Scientist: The target is a histidine phosphatase family protein from Bacillus.

Target sequence: MDTIIYFVRHAHSEFDIHNEEKRELSDKGRKDTERVMTLLKDEDIEIVYSSSYVRAIQTVQGIADYVKTTVHTDQQLREGWLADADVVFDDPDEAVKYAFENPTFSYKGGESVSDLQKRGSAALEDILKQFEGKRIVLGTHGYIFTSILNYYDSSYNHDFLSKTTKPDIYKVTFQENLFKEIERLWSESFK

Starting binder: SKMSEEELEELLRELREMKERLEAYLRDGKEADVIIQQTVRHIRYLEREIRKLREEIEEERRRQ

Folding the sequences together gives this model.
């Protein structure tokens, strides 16, 4: 029996230097959530999960309302931490690439890709066990999402992350907790 | 002190650089949030260090 997880990377959000957890979607991001809902409304969604971060919740709230369920939150789905505040990177993009190339390595005070996989897999495994055979939306973030996929296939790395958008939607099929297939539902083209 | 003032100038230069990076990230909209988050945390760290150093310089001036 197949369980389908629709991983939704949150939409474009406002800047808020003081409150990373509660910074909200931008006007552009709010408009894009309408398309997120439109793409998902015919997928027979039954359960909606999200990281506890407001922007991720906001991105999936429309589909939760449409199917008349609540958004369940899980802190384990929150974005990754690269390093302590006093660490500076000459090239932060290369730092993220290095983290994927060296999954057990962490910068001072930060999380490794393996750390993200551990908490992301714990959250995912609980969902797969509880809702076997169902269709679940899961709002989350780019680095943690890519790290979860990387656990199953190392080709989901920095290059994959750099090609994802805000928002993005990946339909992932699991069969008995095994990664079976993945399809991207989001496109930047319009018609 | 001269050394403290040189340290302050270096911190201010780094703060300007980080703010420029953050503005570019927000304009482009392409950067992963982990990078934006790290940049924001570093900016806040620099602001705290600058505040502490300014207080130290002011205290030194009062001692003359």
């Amino acid at each position: 029996m197949d369980t389908i997880i629709y991983f939704v990377r949150h939409a474009h959000s406002e800047f808020d230097i003081h409150n990373e957890e509660k910074r909200e979607l931008s006007d552009k991001g709010r408009k894009d959530t309408e398309r997120v809902m439109t793409l998902l409304k015919d997928e027979d969604i039954e359960i909606v999960y999200s990281s506890s971060y407001v922007r991720a919740i906001q991105t999936v709230q429309g589909i939760a309302d449409y199917v008349k369920t609540t958004v369940h939150t899980d802190q384990q789905l929150r974005e990754g931490w690269l390093a302590d505040a006093d660490v500076v990177f000459d090239d932060p993009d290369e730092a993220v690439k290095y983290a994927f190339e060296n999954p057990t390595f962490s910068y001072k005070g930060g999380e490794s890709v393996s750390d993200l996989q551990k908490r992301g897999s714990a959250a995912l495994e609980d969902i797969l066990k509880q809702f076997e055979g169902k269709r679940i939306v899961l709002g989350t973030h780019g680095y943690i999402f890519t790290s979860i996929l990387n656990y199953y296939d190392s080709s989901y790395n920095h290059d994959f992350l750099s090609k994802t958008t805000k928002p993005d939607i990946y339909k992932v099929t699991f069969q008995e907790n095994l990664f079976k297939e993945i399809e991207r539902l989001w496109s930047e083209s319009f018609k | 002190s001269k050394m403290s003032e040189e340290e302050l100038e270096e911190l201010l230069r780094e703060l300007r650089e980080m703010k420029e990076r953050l503005e570019a990230y927000l304009r482009d909209g392409k950067e992963a949030d982990v990078i934006i988050q790290q940049t924001v945390r570093h900016i806040r760290y620099l602001e705290r260090e600058i505040r502490k150093l300014r207080e130290e310089i002011e205290e030194e001036r009062r001692r003359q």

Colleague: Every structure and binding effect we discuss is computed, not measured.

Scientist: With the starting binder as the reference, the first trial makes L26->Y, I35->L and Q38->M. On the target, L26 touches F15, I35 touches P92 and V96, and Q38 hydrogen-bonds to the backbone of A83, D84 and V87.

Colleague: Predicted affinity falls sharply, so the reference stays. Y26 adds hydrogen bonds to target H12 and E14, but L35 loses V96 and M38 trades its backbone bonds for nonpolar contact. Those losses may outweigh the gain.

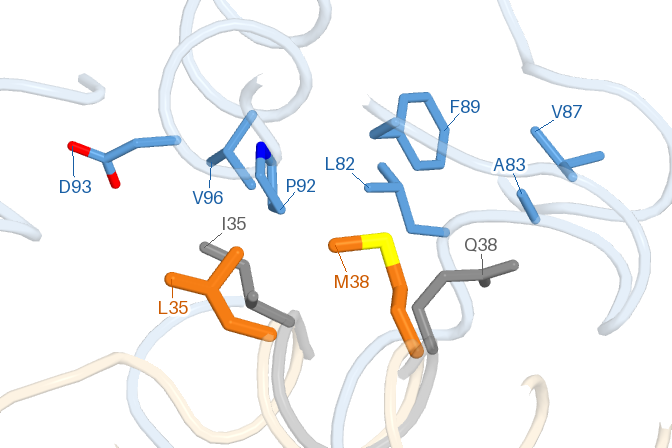
Binder swaps Q38->M and I35->L near target L82, F89, P92 and V96, with old side chains gray, new ones orange and target residues blue. Only one of the repeated predictions is pictured each time, with dashes for its possible hydrogen bonds; the text goes by what most predictions agree on, which may be fewer bonds.

Scientist: What about E14->K, R21->M and Y25->D, in the binder's first helix? R21 bonds to the backbone of target F89 and D90, while E14 grazes V88 and Y25 grazes P92.

Colleague: This is expected to be a weaker binder. None of the new residues keeps a steady target contact. Methionine cannot replace arginine's hydrogen bonds, which is one possible cause.

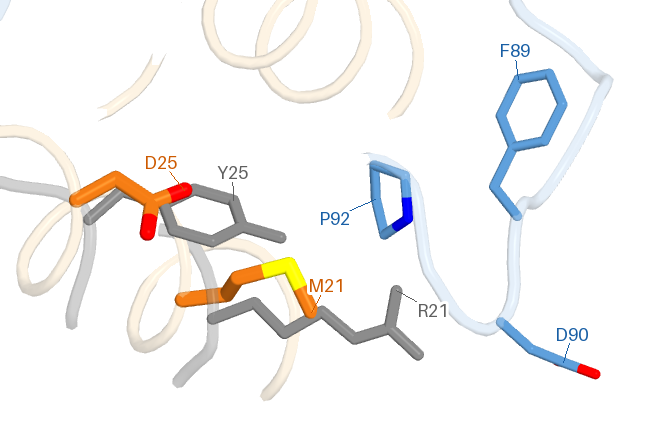
R21->M and Y25->D near target F89, D90 and P92.

Scientist: Next come E14->I, L22->R, D33->Y and I35->Y. Binder L22 touches target F15, and D33 bonds to H10 and forms salt bridges with R23, R55 and K166.

Colleague: Binding is far less likely, by the model, which cannot place the binder reliably. Removing the acid from that positive cluster is a plausible cause, though four swaps share the blame.

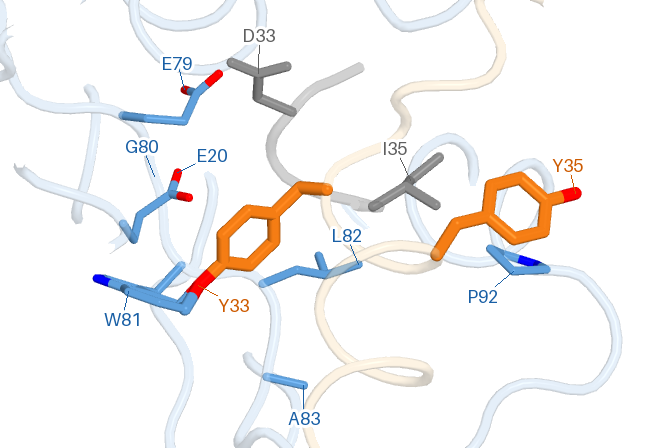
D33->Y and I35->Y near target E20, E79, L82 and P92.

Scientist: And I35->Y alone, where the isoleucine rests against target P92 and V96?

Colleague: It is predicted to be harmful. Y35 keeps both contacts and bonds to target D93, while binder V34 loses target E79. The bulkier ring may disturb the neighboring fit.

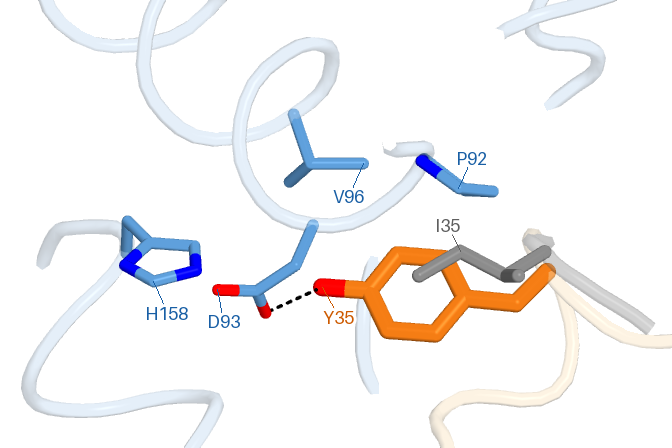
I35->Y beside target P92, D93 and V96.

Scientist: How about I36->V? The isoleucine only brushes target K166.

Colleague: The swap is predicted to be harmless but no improvement, so it isn't kept. V36 has no steady target contact, and there was probably little to lose.

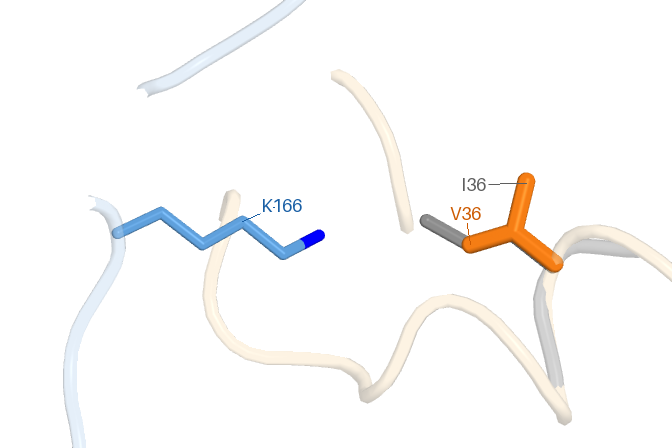
I36->V near target K166.

Scientist: Now E31->W, Q38->F and Y45->W. Binder E31 sits near the like-charged target D93, Q38 has its backbone bonds, and Y45 lies against target A85 and D86.

Colleague: Predicted affinity rises, and this becomes the reference. W31 contacts D93 and keeps the position's backbone bond to target K166. F38 nestles among target L82, A83, A85, V87 and F89, and W45 keeps the tyrosine's partners. Less repulsion and a better-filled hydrophobic patch could both contribute.

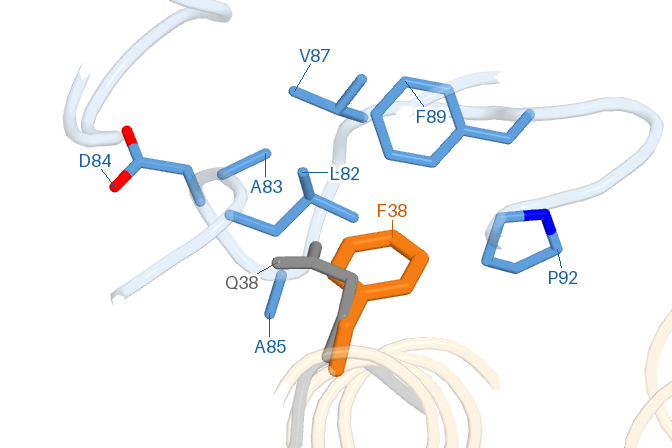
Q38->F among target L82, A83, V87 and F89.

Scientist: What does D33->P do? The aspartate in the binder's second helix still engages target H10, R23, R55 and K166.

Colleague: It is predicted to be severely damaging, and no reliable complex emerges. Proline cannot form those salt bridges and may also alter the local backbone.

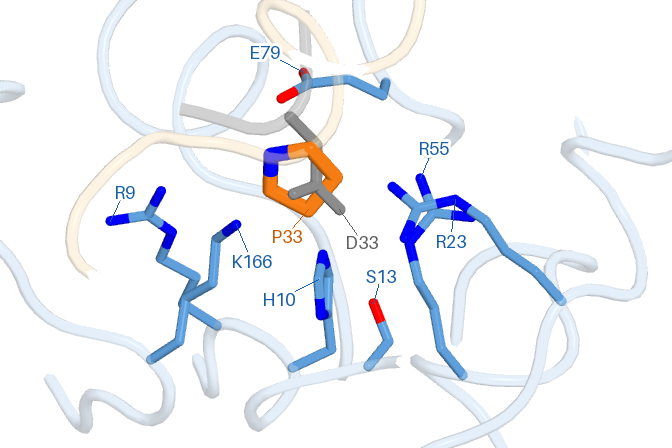
D33->P, with the variant laid onto the earlier design's pose, near target H10, R23, R55 and K166.

Scientist: And D33->Q, facing the same partners?

Colleague: Predicted affinity falls, though less steeply. Q33 touches target H10 and E79 and bonds to K166, but the salt bridges vanish. A neutral amide apparently cannot stand in for the negative charge.

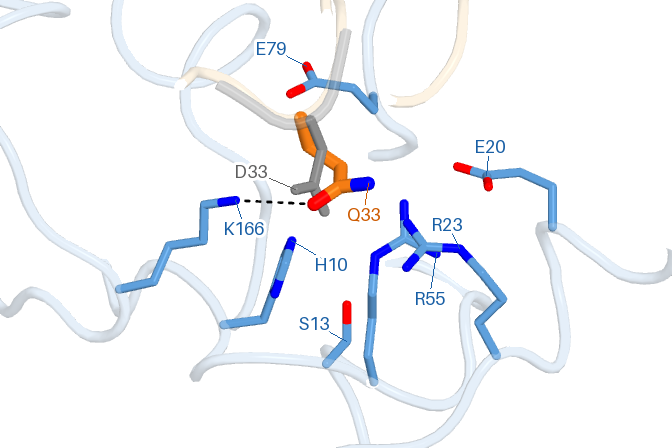
D33->Q near target H10, R23, R55 and K166.

Scientist: Another trial makes Q37->M. The glutamine bonds to target E20 and touches W81.

Colleague: Predicted affinity is essentially unchanged, and the reference stands. M37 only rests against E20, suggesting that the hydrogen bond contributes little.

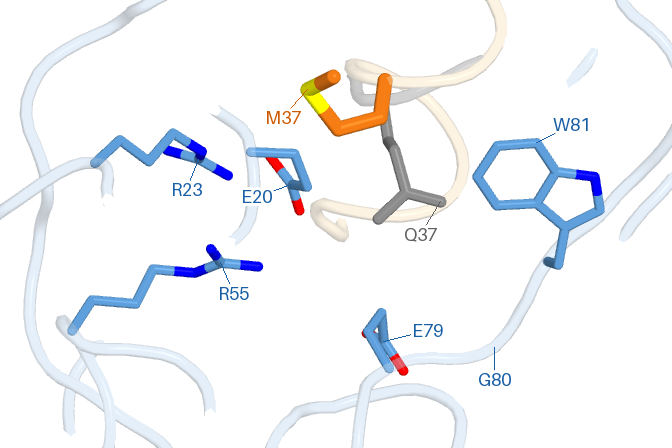
Q37->M beside target E20 and W81.

Scientist: What about R21->K, F38->I and V40->A? On the target, R21 bonds to the D90 backbone, F38 fills the patch around L82, and V40 touches I17.

Colleague: Expect a much weaker binder. K21 hardly reaches D90, and I38 loses A83, A85 and V87, although A40 touches both F15 and I17. Shorter reach and poorer filling are likely explanations.

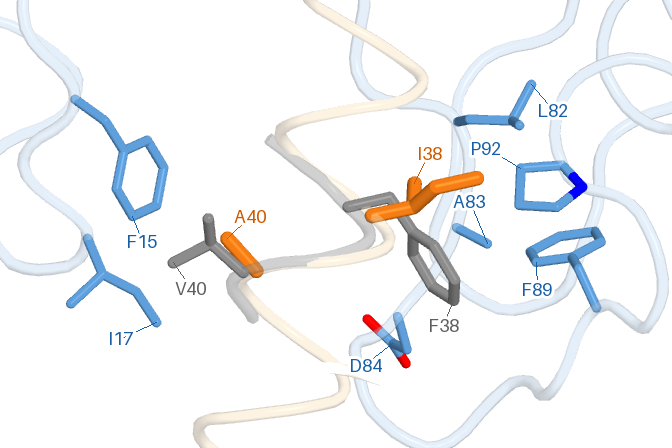
F38->I and V40->A near target F15, I17, L82 and F89.

Scientist: Then R44->E, where the arginine lies against target I17 and bonds to its backbone?

Colleague: That is predicted to be advantageous, and it joins the reference. E44 only skims target I17 and H18, so its own contacts don't explain the gain. Binder R21 acquires a salt bridge to target D91, and binder V34 reaches target W81, so the benefit may be indirect.

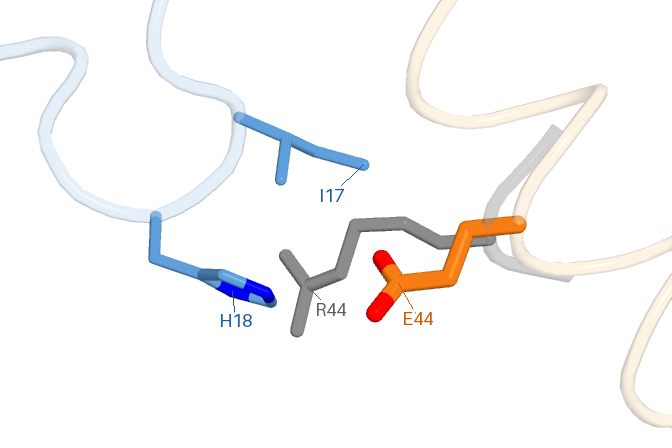
R44->E near target I17 and H18.

Scientist: Consider R21->Y, D33->Q and I35->Y. R21 holds target D90 and D91, D33 the positive cluster, and I35 touches P92, D93 and V96.

Colleague: The model makes binding much less likely and finds no dependable placement. Two of these swaps are already unfavorable alone, and losing R21's salt bridge may compound them.

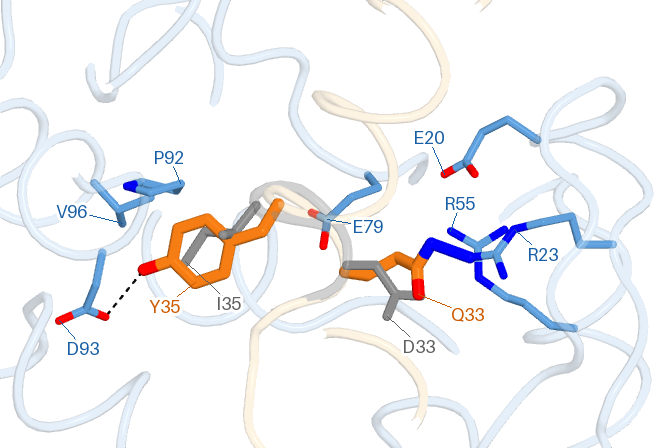
D33->Q and I35->Y near target R23, R55, P92 and V96.

Scientist: How do R21->H, Q37->I and W45->R fare? R21 has those same partners, Q37 touches target E20 and W81, and W45 covers A85 and D86.

Colleague: Predicted affinity drops steeply. H21 has no lasting contact, I37 shifts to target F15 and I17, and R45 bonds to the D86 backbone and touches V88. Losing the hold on D90 and D91 may matter, but no swap is isolated.

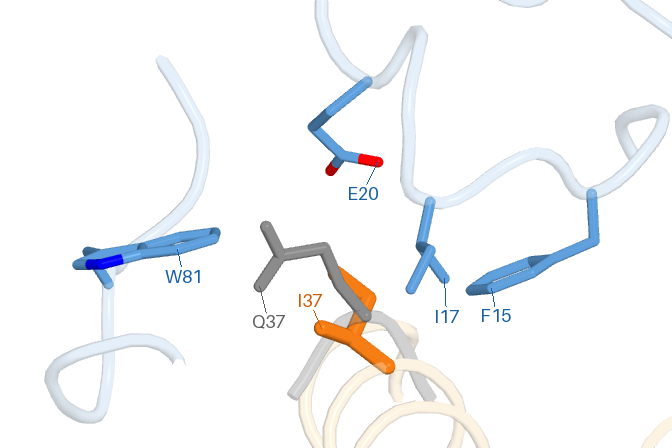
Q37->I among target F15, I17, E20 and W81.

Scientist: Next are A32->P, I36->V, V40->I and E47->K. On the target, A32 touches L161, I36 now touches F15, and V40 touches I17. E47 has no steady partner.

Colleague: This is expected to be a stronger binder, and all four enter the reference. P32 and V36 keep those contacts, I40 spans F15 and I17, and K47 remains free of the target. Fuller hydrophobic coverage or a loop stiffened by proline could help, but the credit can't be divided.

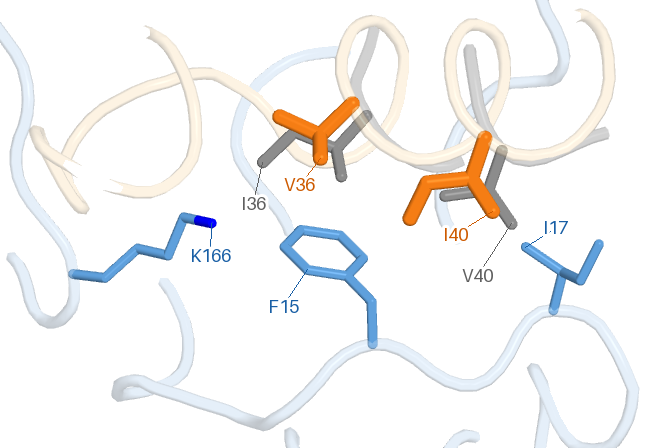
V40->I and I36->V near target F15, I17 and K166.

Scientist: What of Y25->R, F38->Y, R41->K and E44->T? Binder Y25 grazes target D91 to D93, and F38 occupies its patch. R41 touches target I17 and W81 and bonds to the A83 backbone, while E44 now bonds to H18.

Colleague: The set is predicted to be very harmful. R25 touches P92 and Y38 bonds to the V87 backbone, but K41 loses the A83 bond and T44 the H18 bond. Binder R21 also releases target D90 and D91. Together these losses probably outweigh the additions.

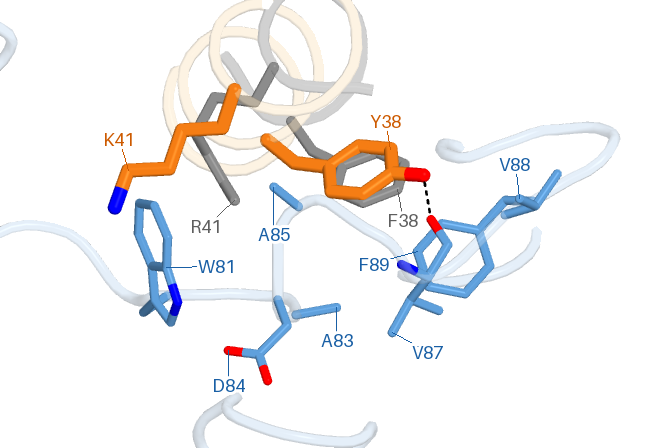
F38->Y and R41->K near target W81, A83, V87 and F89.

Scientist: And R41->M alone, in place of that arginine bonded to target A83?

Colleague: Predicted affinity falls a long way. M41 touches target I17, W81 and A85 but cannot make the backbone bond, and binder E44 loses its bond to H18. Nonpolar contact seems insufficient here, and lysine's failure to bond suggests that arginine's geometry matters.

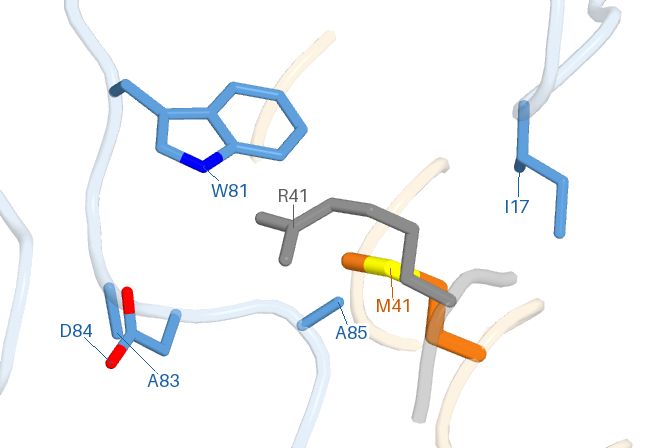
R41->M near target I17, W81, A83 and A85.

Scientist: What about binder E14->F? The glutamate just brushes target V88.

Colleague: It is predicted to be highly damaging. F14 makes no steady target contact, yet binder R21 loses D90 and D91, while binder M18 and Y25 pick up contacts. The first helix may shift, though the contacts don't show why.

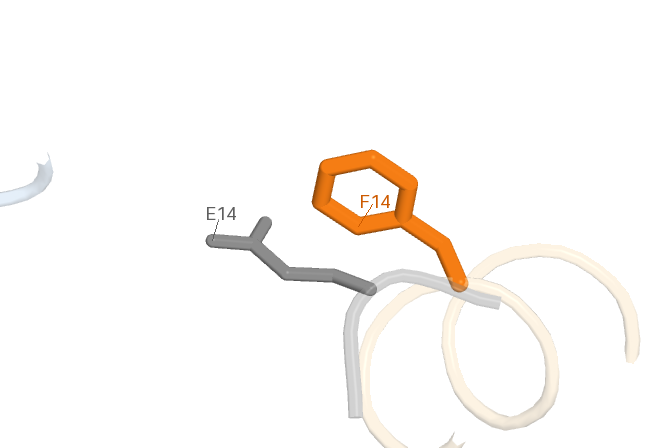
E14->F, with the old binder laid onto the new pose and no target residue close enough to draw.

Scientist: Which design is best overall?

Colleague: The reference carrying E31->W, A32->P, I36->V, Q38->F, V40->I, R44->E, Y45->W and E47->K. Its modelled interface is confident, and it is expected to be a much stronger binder than the start.

Final binder: SKMSEEELEELLRELREMKERLEAYLRDGKWPDVIVQFTIRHIEWLKREIRKLREEIEEERRRQ

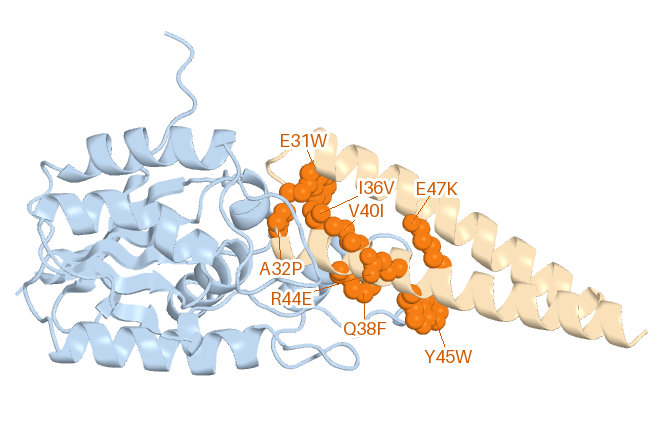
The whole final complex, with the target pale blue, the binder pale orange and side chains that differ from the start as orange spheres.

Scientist: So what does this target want from a binder?

Colleague: The predictions favor an aspartate at binder position 33, facing target H10, R23, R55 and K166, and an arginine at 41, bonding to the A83 backbone. Single swaps support both. They also favor isoleucine over tyrosine at 35, against target P92 and V96, and glutamate over arginine at 44.

Combined swaps give less certain support for arginine at binder position 21, reaching target D90 and D91, phenylalanine at 38, beside L82 and F89, and isoleucine at 40, over F15 and I17. The same holds for tryptophans at 31 and 45 and proline at 32. Binder positions 36 and 37 tolerate valine and methionine, respectively.

The predictions argue against removing the charge at binder position 33, making 41 purely nonpolar, or putting an aromatic ring at 35 or 14. A position at the edge of the interface can still matter, and an extra hydrogen bond does not guarantee higher predicted affinity.